The starting design is a nanobody (VHH) against a hydrogenase expression/formation protein from Betaproteobacteria, or possibly one domain of it. All structures are computed, and every verdict on binding is a prediction drawn from a modeled interface.

Target sequence: MPDDLDEREAPLVRRLATLHGCAWVDGASHDDFVARAGDQVLFFTGDTVRFPECLDVAVVLPELQRAFPGRFGVGVVRRGDEDAIARRWGSQRWPSLVFVRDGQYVGTLSGMMDWTDYLARVAALLDTPASRPPIPLMGAQSASACH

Starting design: EVQLLESGGGLVQAGDSLRLSCAASGRTSDIILNGWFRQAPGKEREFVAAILPLSGITYYADSVKGRFTISRDNAKNTVYLQMNSLKPEDTAIYYCAADKRFLVSLRSRPESWKYWGQGTQVTVSS

Predicted structure:
């Protein structure tokens, strides 16, 4: 049972780890997680207290696991480490799903979209060759928000 | 262009069971969130239950937990609400609802759902 609850990590987010086979990812575990063979997805939740709609990505992830069984692992980034980990992957908008393959950047899905859009874009990313992330822009950070 | 049609309502006695059905037609492949609301006389429409068809994850209002079960038959594009141990307080018009987005964080807000059925009356006599 985890003993370091963060109020910014809603029950829907915690359920990803307890019920849906997702790993928690923090600064210490990040390198081991992304080095796992195959496709891995980092989930950046954003500020779900101020923008509860950001939690809806936490709801979509188990549906995507079901739609693409065995095709990717999921790592939920701890709220305290989101900024540092996002900078390593060039993620600037949250909530977001950062796709990594064998340690290399594949692509990012940011924000909320319709279900059929999720299906099409995830399928495309699982087929996309890996590439380096863009260099982050200094000073472009803003408050986390859906859209 | 999604149409929802409820059925299965009726008059029952307290303690009885009833199963509501909601058949979806039209562009149903866009729908990922299904739910039920109810509206008692003189009250606002309130959330009852929701389901995510692929994972099977469900959500319930506290007032119905343990008594009601939402389920879905994906082959028939039909959502069910099994209502057990009915009470007079469950008397209401029951509405099927659906959306193409994952709005579970706002599920208790009727205005956040795009598609609605016309409702089916459930009356529970004491």
């Amino acid at each position: 049972m985890p003993d370091d609850l963060d109020e910014r990590e809603a029950p829907l987010v915690r359920r990803l780890a307890t019920l849906h086979g997702c790993a928690w990812v923090d600064g210490a575990s990040h390198d081991d997680f992304v080095a796992r063979a195959g496709d891995q997805v980092l989930f950046f939740t954003g500020d779900t207290v101020r923008f509860p709609e950001c939690l809806d990505v936490a709801v979509v992830l188990p549906e995507l696991q079901r739609a693409f069984p065995g095709r990717f692992g999921v790592g939920v980034v701890r709220r305290g480490d989101e900024d540092a980990i996002a900078r390593r992957w060039g993620s600037q908008r949250w909530p977001s799903l950062v796709f990594v393959r064998d340690g290399q950047y594949v692509g990012t899905l940011s924000g909320m979209m319709d279900w059929t859009d999720y299906l099409a874009r995830v399928a495309a990313l699982l087929d996309t060759p890996a590439s380096r992330p863009p260099i982050p822009l200094m000073g472009a950070q803003s408050a986390s928000a859906c859209h | 262009e999604v149409q929802l049609l409820e059925s299965g309502g009726g008059l029952v006695q307290a303690g009885d069971s009833l199963r509501l059905s909601c058949a979806a037609s039209g562009r149903t492949s866009d729908i990922i969130l299904n739910g039920w609301f109810r509206q008692a006389p003189g009250k606002e429409r309130e959330f009852v239950a929701a389901i995510l068809p692929l994972s099977g994850i469900t959500y319930y209002a506290d007032s119905v937990k343990g008594r009601f079960t939402i389920s879905r038959d994906n082959a028939k594009n039909t959502v069910y609400l099994q209502m057990n141990s009915l009470k007079p307080e469950d008397t209401a018009i029951y509405y099927c609802a659906a959306d193409k987005r994952f709005l579970v964080s706002l599920r208790s807000r009727p205005e956040s759902w795009k598609y609605w059925g016309q409702g089916t009356q459930v009356t529970v006599s004491s």

Numbering runs sequentially along each chain, not by an antibody scheme. In CDR3, binder F102 lies against target V59, V60, E63 and W115, while V104 and S105 hydrogen-bond to target D56. Binder K100 pairs backbone to backbone with target W115. From CDR2, S55 hydrogen-bonds to target E63, and from CDR1, I32 rests on target W115. This design is the first baseline.

## Mutant 1: L52K, L54I

In CDR2, binder L52 grazes target V59, and L54 rests against target E63 and W115. Set against the baseline, the mutant's predicted binding is far inferior.

The model cannot place it reliably, so no new contacts can be read. A charge near a valine or a β-branch in the loop could be responsible. Both mutations are dropped.

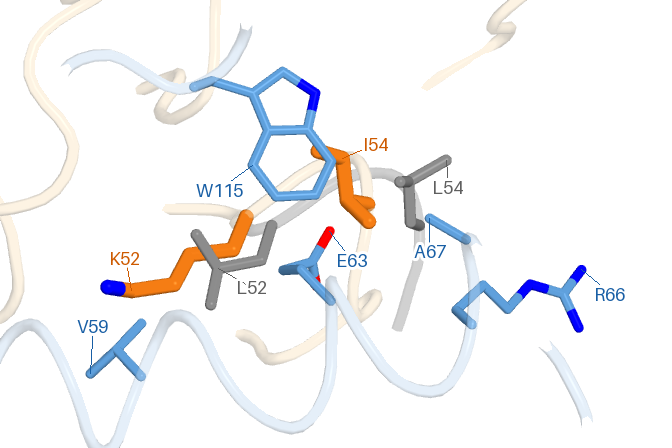
L52K and L54I laid onto the earlier pose near target V59, E63 and W115, with old side chains gray, new ones orange and target residues blue. Each close-up shows one of several predicted models, with close polar atoms joined by dashes; the text counts only contacts that most of the models share.

## Mutant 2: I32P, I57E

Binder I32 contacts target W115, while I57 in CDR2 has no consistent partner. The mutant's affinity is estimated to be much higher than the baseline's.

P32 keeps the tryptophan contact, and E57 forms a salt bridge with target R15. Binder L54 trades target W115 for A67, and binder S55 and R101 gain target R66 and M113, respectively. The charge pair is a plausible cause, though proline may also help by stiffening CDR1. This becomes the baseline.

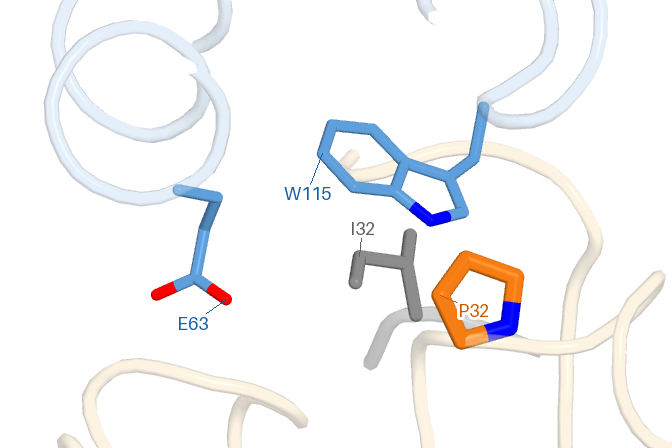
I32P with target E63 and W115.

## Mutant 3: S55G, E57Q, L103F

Binder S55 hydrogen-bonds to target E63 and touches R66, binder E57 pairs with target R15, and L103 in CDR3 skims target D56 and M112. The mutant is predicted to be a much weaker binder than the baseline.

G55 has no hydroxyl, Q57 has no charge, and F103 adds no firm contact. Losing both polar anchors probably explains the drop. The baseline stays.

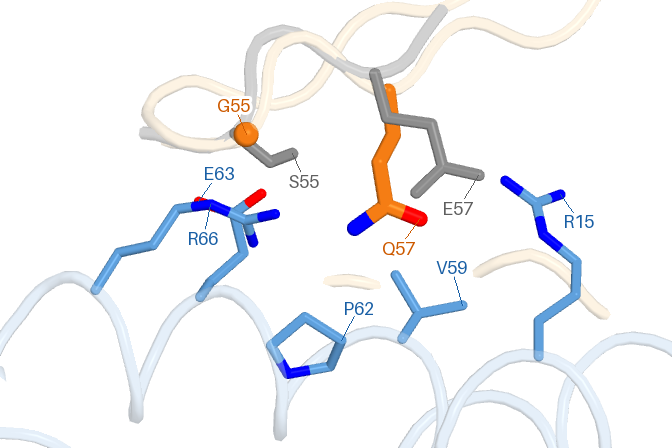
S55G and E57Q with target R15, E63 and R66.

## Mutant 4: D30G, S105E

Binder D30 in CDR1 brushes target T116, and S105 bonds to target D56 through backbone and side chain. In this mutant, the modeled hold on the target is far weaker.

G30 remains marginal, while E105 loses both hydrogen bonds. Repulsion between two carboxylates is the likely problem, although D30G is not tested alone. Neither is kept.

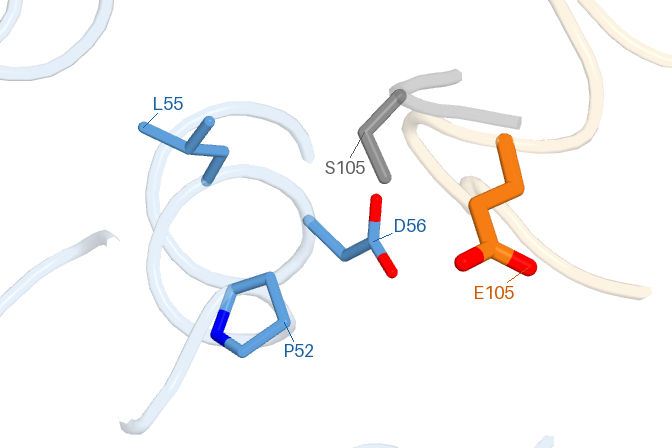
S105E with target P52, L55 and D56.

## Mutant 5: L103H

Binder L103 only lightly contacts target D56 and M112. Compared with the baseline, the mutant's computed binding is superior.

H103 itself just grazes target D56, but binder E57 gains a hydrogen bond to target H20, and binder R101 reaches target M112. A polar ring may suit the aspartate's surroundings better than leucine, though its own contacts do not explain the gain. L103H joins the baseline.

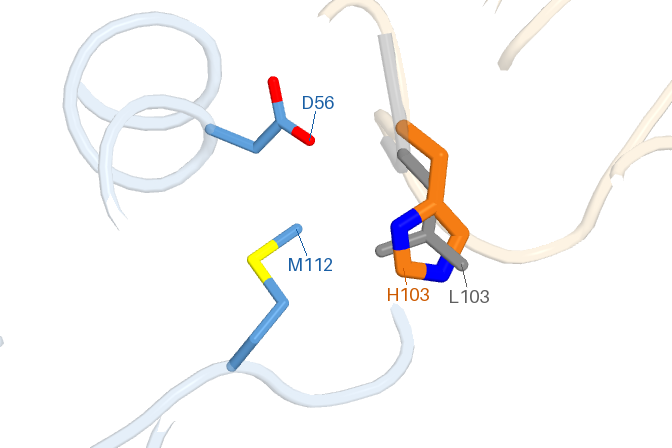
L103H with target D56 and M112.

## Mutant 6: Y59D, F102Q

Binder Y59 in CDR2 skirts target L12, R15 and V59, while F102 covers target V59, V60, E63 and W115. Estimated affinity falls far below the baseline's.

D59 finds no lasting partner, and Q102 retains only target V60. A polar amide is probably a poor cover for this largely hydrophobic patch, though Y59D may share the cost. Both are discarded.

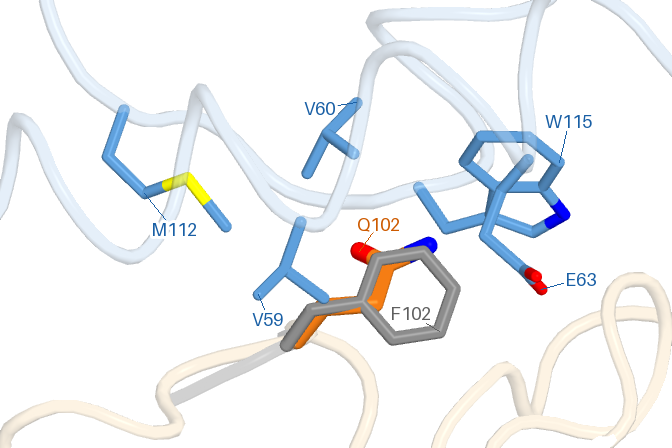
F102Q with target V59, V60, E63 and W115.

## Mutant 7: S55K

Binder S55 bonds to target E63 through both hydroxyl and backbone. The mutant is expected to be a weaker binder than the baseline.

K55 keeps the backbone bond and touches target P62, E63 and R66, but forms no salt bridge. It hydrogen-bonds to target H20, which binder E57 releases. The added contacts apparently cannot replace serine's short bond to the glutamate. S55 stays.

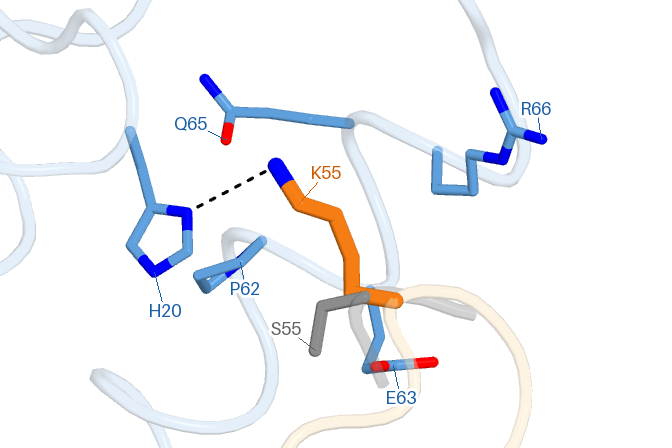
S55K with target H20, P62, E63 and R66.

## Mutant 8: P53N, F102Y, S105N

Binder P53 in CDR2 leans on target E63, F102 fills the hydrophobic patch, and S105 bonds twice to target D56. The predicted hold on the target weakens.

Y102 keeps phenylalanine's contacts and adds a hydrogen bond to target E63. However, N53 draws away from that glutamate, and N105 touches target L55 but keeps only the backbone bond to D56. These losses may outweigh anything tyrosine offers. None is retained.

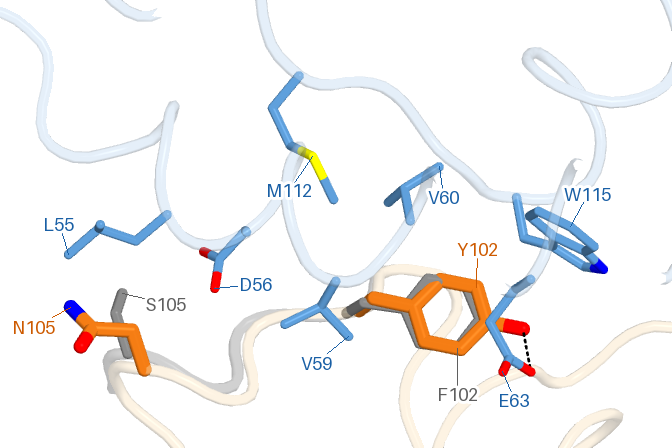
F102Y and S105N with target L55, D56, E63 and W115.

## Mutant 9: S29N, F102W, S105Y

Binder S29 in CDR1 lies at the fringe of target W115 and T116. Binder F102 occupies the hydrophobic patch, and S105 holds target D56. Against the baseline, modeled binding proves far inferior.

N29 stays peripheral, and W102 swaps target V59 for M112. Y105 reaches target L12 and L55 but loses both bonds to D56. Two larger rings may push CDR3 off this anchor. The baseline stands.

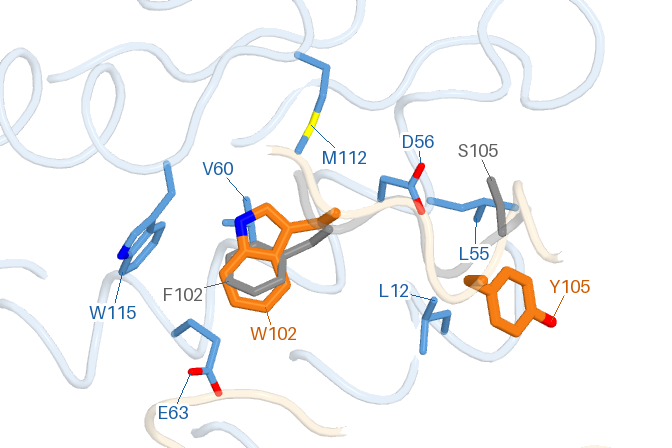
F102W and S105Y with target L12, L55, D56, M112 and W115.

## Mutant 10: P53S

Binder P53 sits against target E63. The mutant's estimated affinity is lower than the baseline's.

Like asparagine earlier, S53 makes only glancing contact with the glutamate. Proline probably supplies both a contact surface and a rigid shape for CDR2, and it is kept.

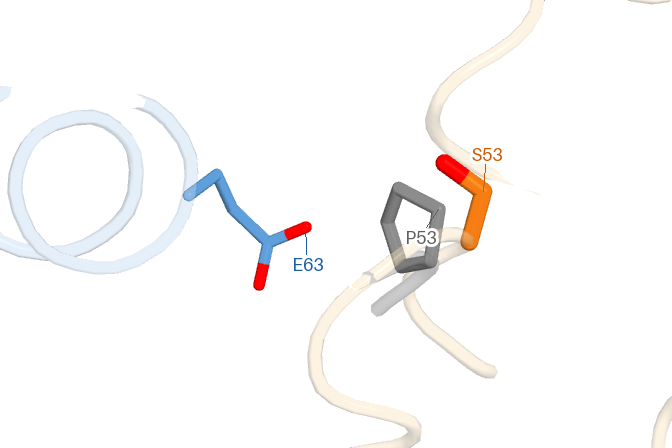
P53S with target E63.

## Mutant 11: S55H

Binder S55 makes two hydrogen bonds to target E63 and touches R66. The mutant is computed to be a much weaker binder than the baseline.

H55 turns toward target H20 and P62, losing the side-chain bond to E63 and the R66 contact. Binder E57 again gives up target H20. With glycine and lysine, this suggests the site prefers a small hydroxyl. S55 remains.

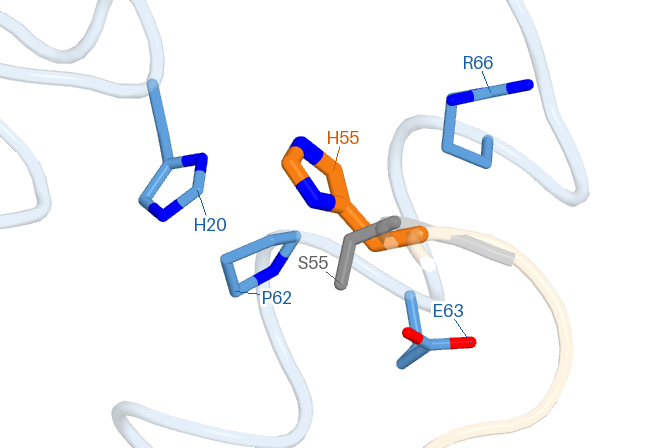
S55H with target H20, P62, E63 and R66.

## Mutant 12: F102I, S105T, K114D

Binder F102 spans target V59, V60, E63 and W115, and S105 bonds to target D56. Binder K114 in CDR3 makes no regular contact. The predicted hold on the target is stronger.

I102 keeps all those partners except target V59. T105 preserves both hydrogen bonds and nestles against target L55 and D56, while binder D114 stays off the interface. Threonine's extra methyl may improve the fit, but no mutation is isolated. The gain comes despite binder E57 losing target H20 and binder R101 losing target M112 and M113. All three enter the baseline.

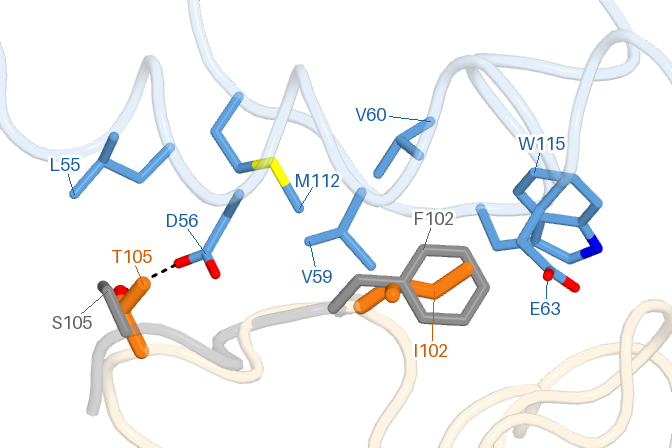
F102I and S105T with target L55, D56, V60, E63 and W115.

## Mutant 13: E57S, I102F, H103F

Binder E57 pairs with target R15, I102 touches target V60, E63 and W115, and H103 skims target D56 and M112. Beside the baseline, predicted binding is far inferior.

S57 loses the salt bridge, F102 adds target M112, and F103 remains marginal. Since earlier baselines tolerate F102, the missing charge pair and the loss of histidine are the likelier causes. None is carried forward.

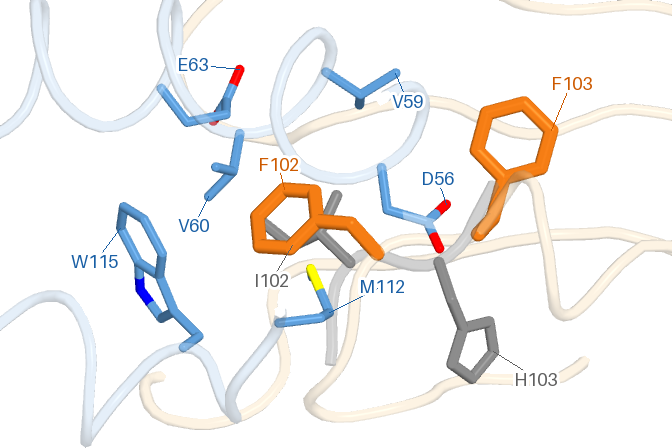
I102F and H103F with target D56, V60, M112 and W115.

## Mutant 14: L52P, L54F, I102F

Binder L52 contacts target V59 and E63. Binder L54 touches target R66 and A67 and bonds through its backbone to E63, while I102 sits in the hydrophobic patch. Affinity is estimated to be lower than the baseline's.

P52 loses target V59, but F102 picks it up, F54 adds target W115, and binder E57 regains target H20. These contacts do not explain the decline, and a second proline may strain CDR2. The baseline is unchanged.

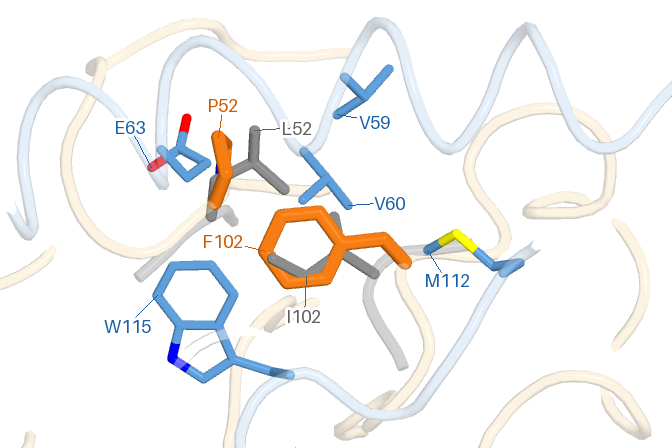
L52P and I102F with target V59, V60, E63 and W115.

## Mutant 15: L33M, L106S

Binder L33 in CDR1 has no persistent target contact, and L106 in CDR3 only brushes target D56. The mutant is modeled as a weaker binder than the baseline.

Neither new residue engages the target. Binder R101 gains a salt bridge to target D114, but binder P53 and L54 lose their contacts with target E63. The leucines may support the loops from behind. Both stay.

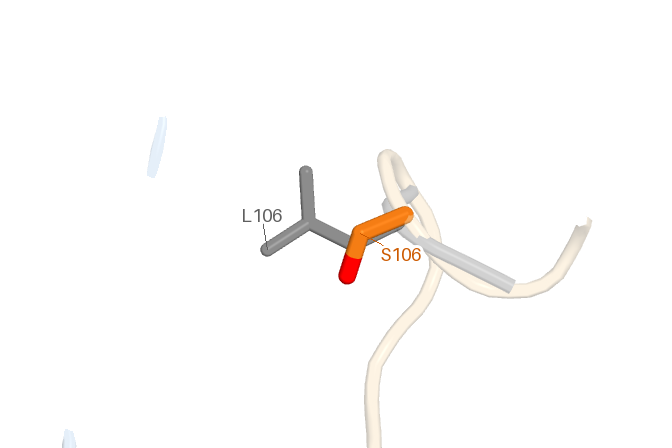
L106S, with no target residue close enough to be drawn.

## Mutant 16: L54I, E57L, T105I

Binder L54 contacts target E63, R66 and A67, E57 pairs with target R15, and T105 bonds twice to target D56. The computed hold on the target is far weaker.

I54 exchanges target A67 for W115, and L57 loses the salt bridge. I105 gains target L12 but lacks a hydroxyl for D56. Extra hydrophobic contact seems a poor substitute for these polar bonds. All three are dropped.

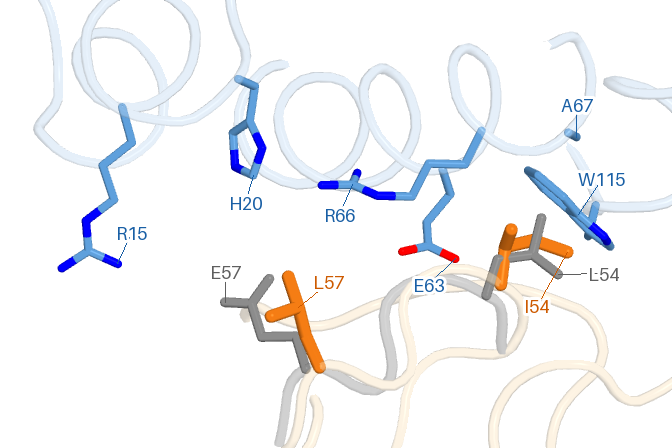
L54I and E57L with target R15, E63, A67 and W115.

## What the target wants

The best design is mutant 12, carrying I32P, I57E, F102I, L103H, S105T and K114D. It is predicted to bind far better than the start, with a confidently modeled interface.

Final design: EVQLLESGGGLVQAGDSLRLSCAASGRTSDIPLNGWFRQAPGKEREFVAAILPLSGETYYADSVKGRFTISRDNAKNTVYLQMNSLKPEDTAIYYCAADKRIHVTLRSRPESWDYWGQGTQVTVSS

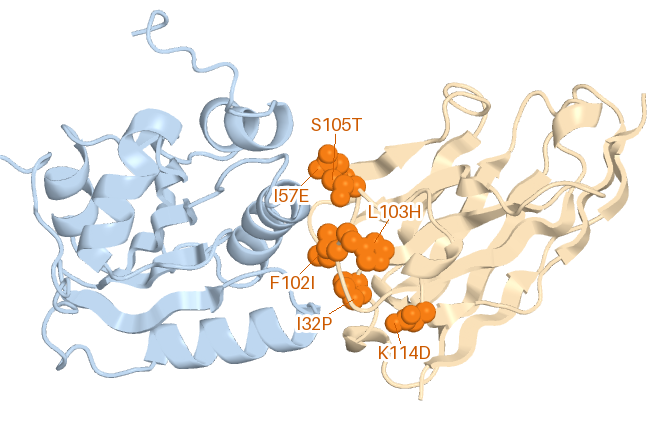
The final complex, target pale blue and binder pale orange, with side chains that differ from the start as orange spheres.

The predictions favor three polar anchors: binder S55 for target E63, an acidic residue at binder 57 for target R15, and threonine or serine at binder 105 for target D56. Between them, isoleucine or phenylalanine at binder 102 covers target V60 and W115. Binder P32 and the K100 backbone also hold that tryptophan, while binder V104 engages target D56 and V59. The models prefer keeping the binder's L52, P53 and L54 along the helix bearing target E63, and histidine over leucine at binder 103.

They disfavor large side chains at binder 55 and replacing P53. On evidence from combined mutations, they also disfavor a neutral residue at 57, glutamine at 102, and acidic or bulky residues at 105. Extra contacts that cost a polar anchor consistently accompany weaker predicted binding.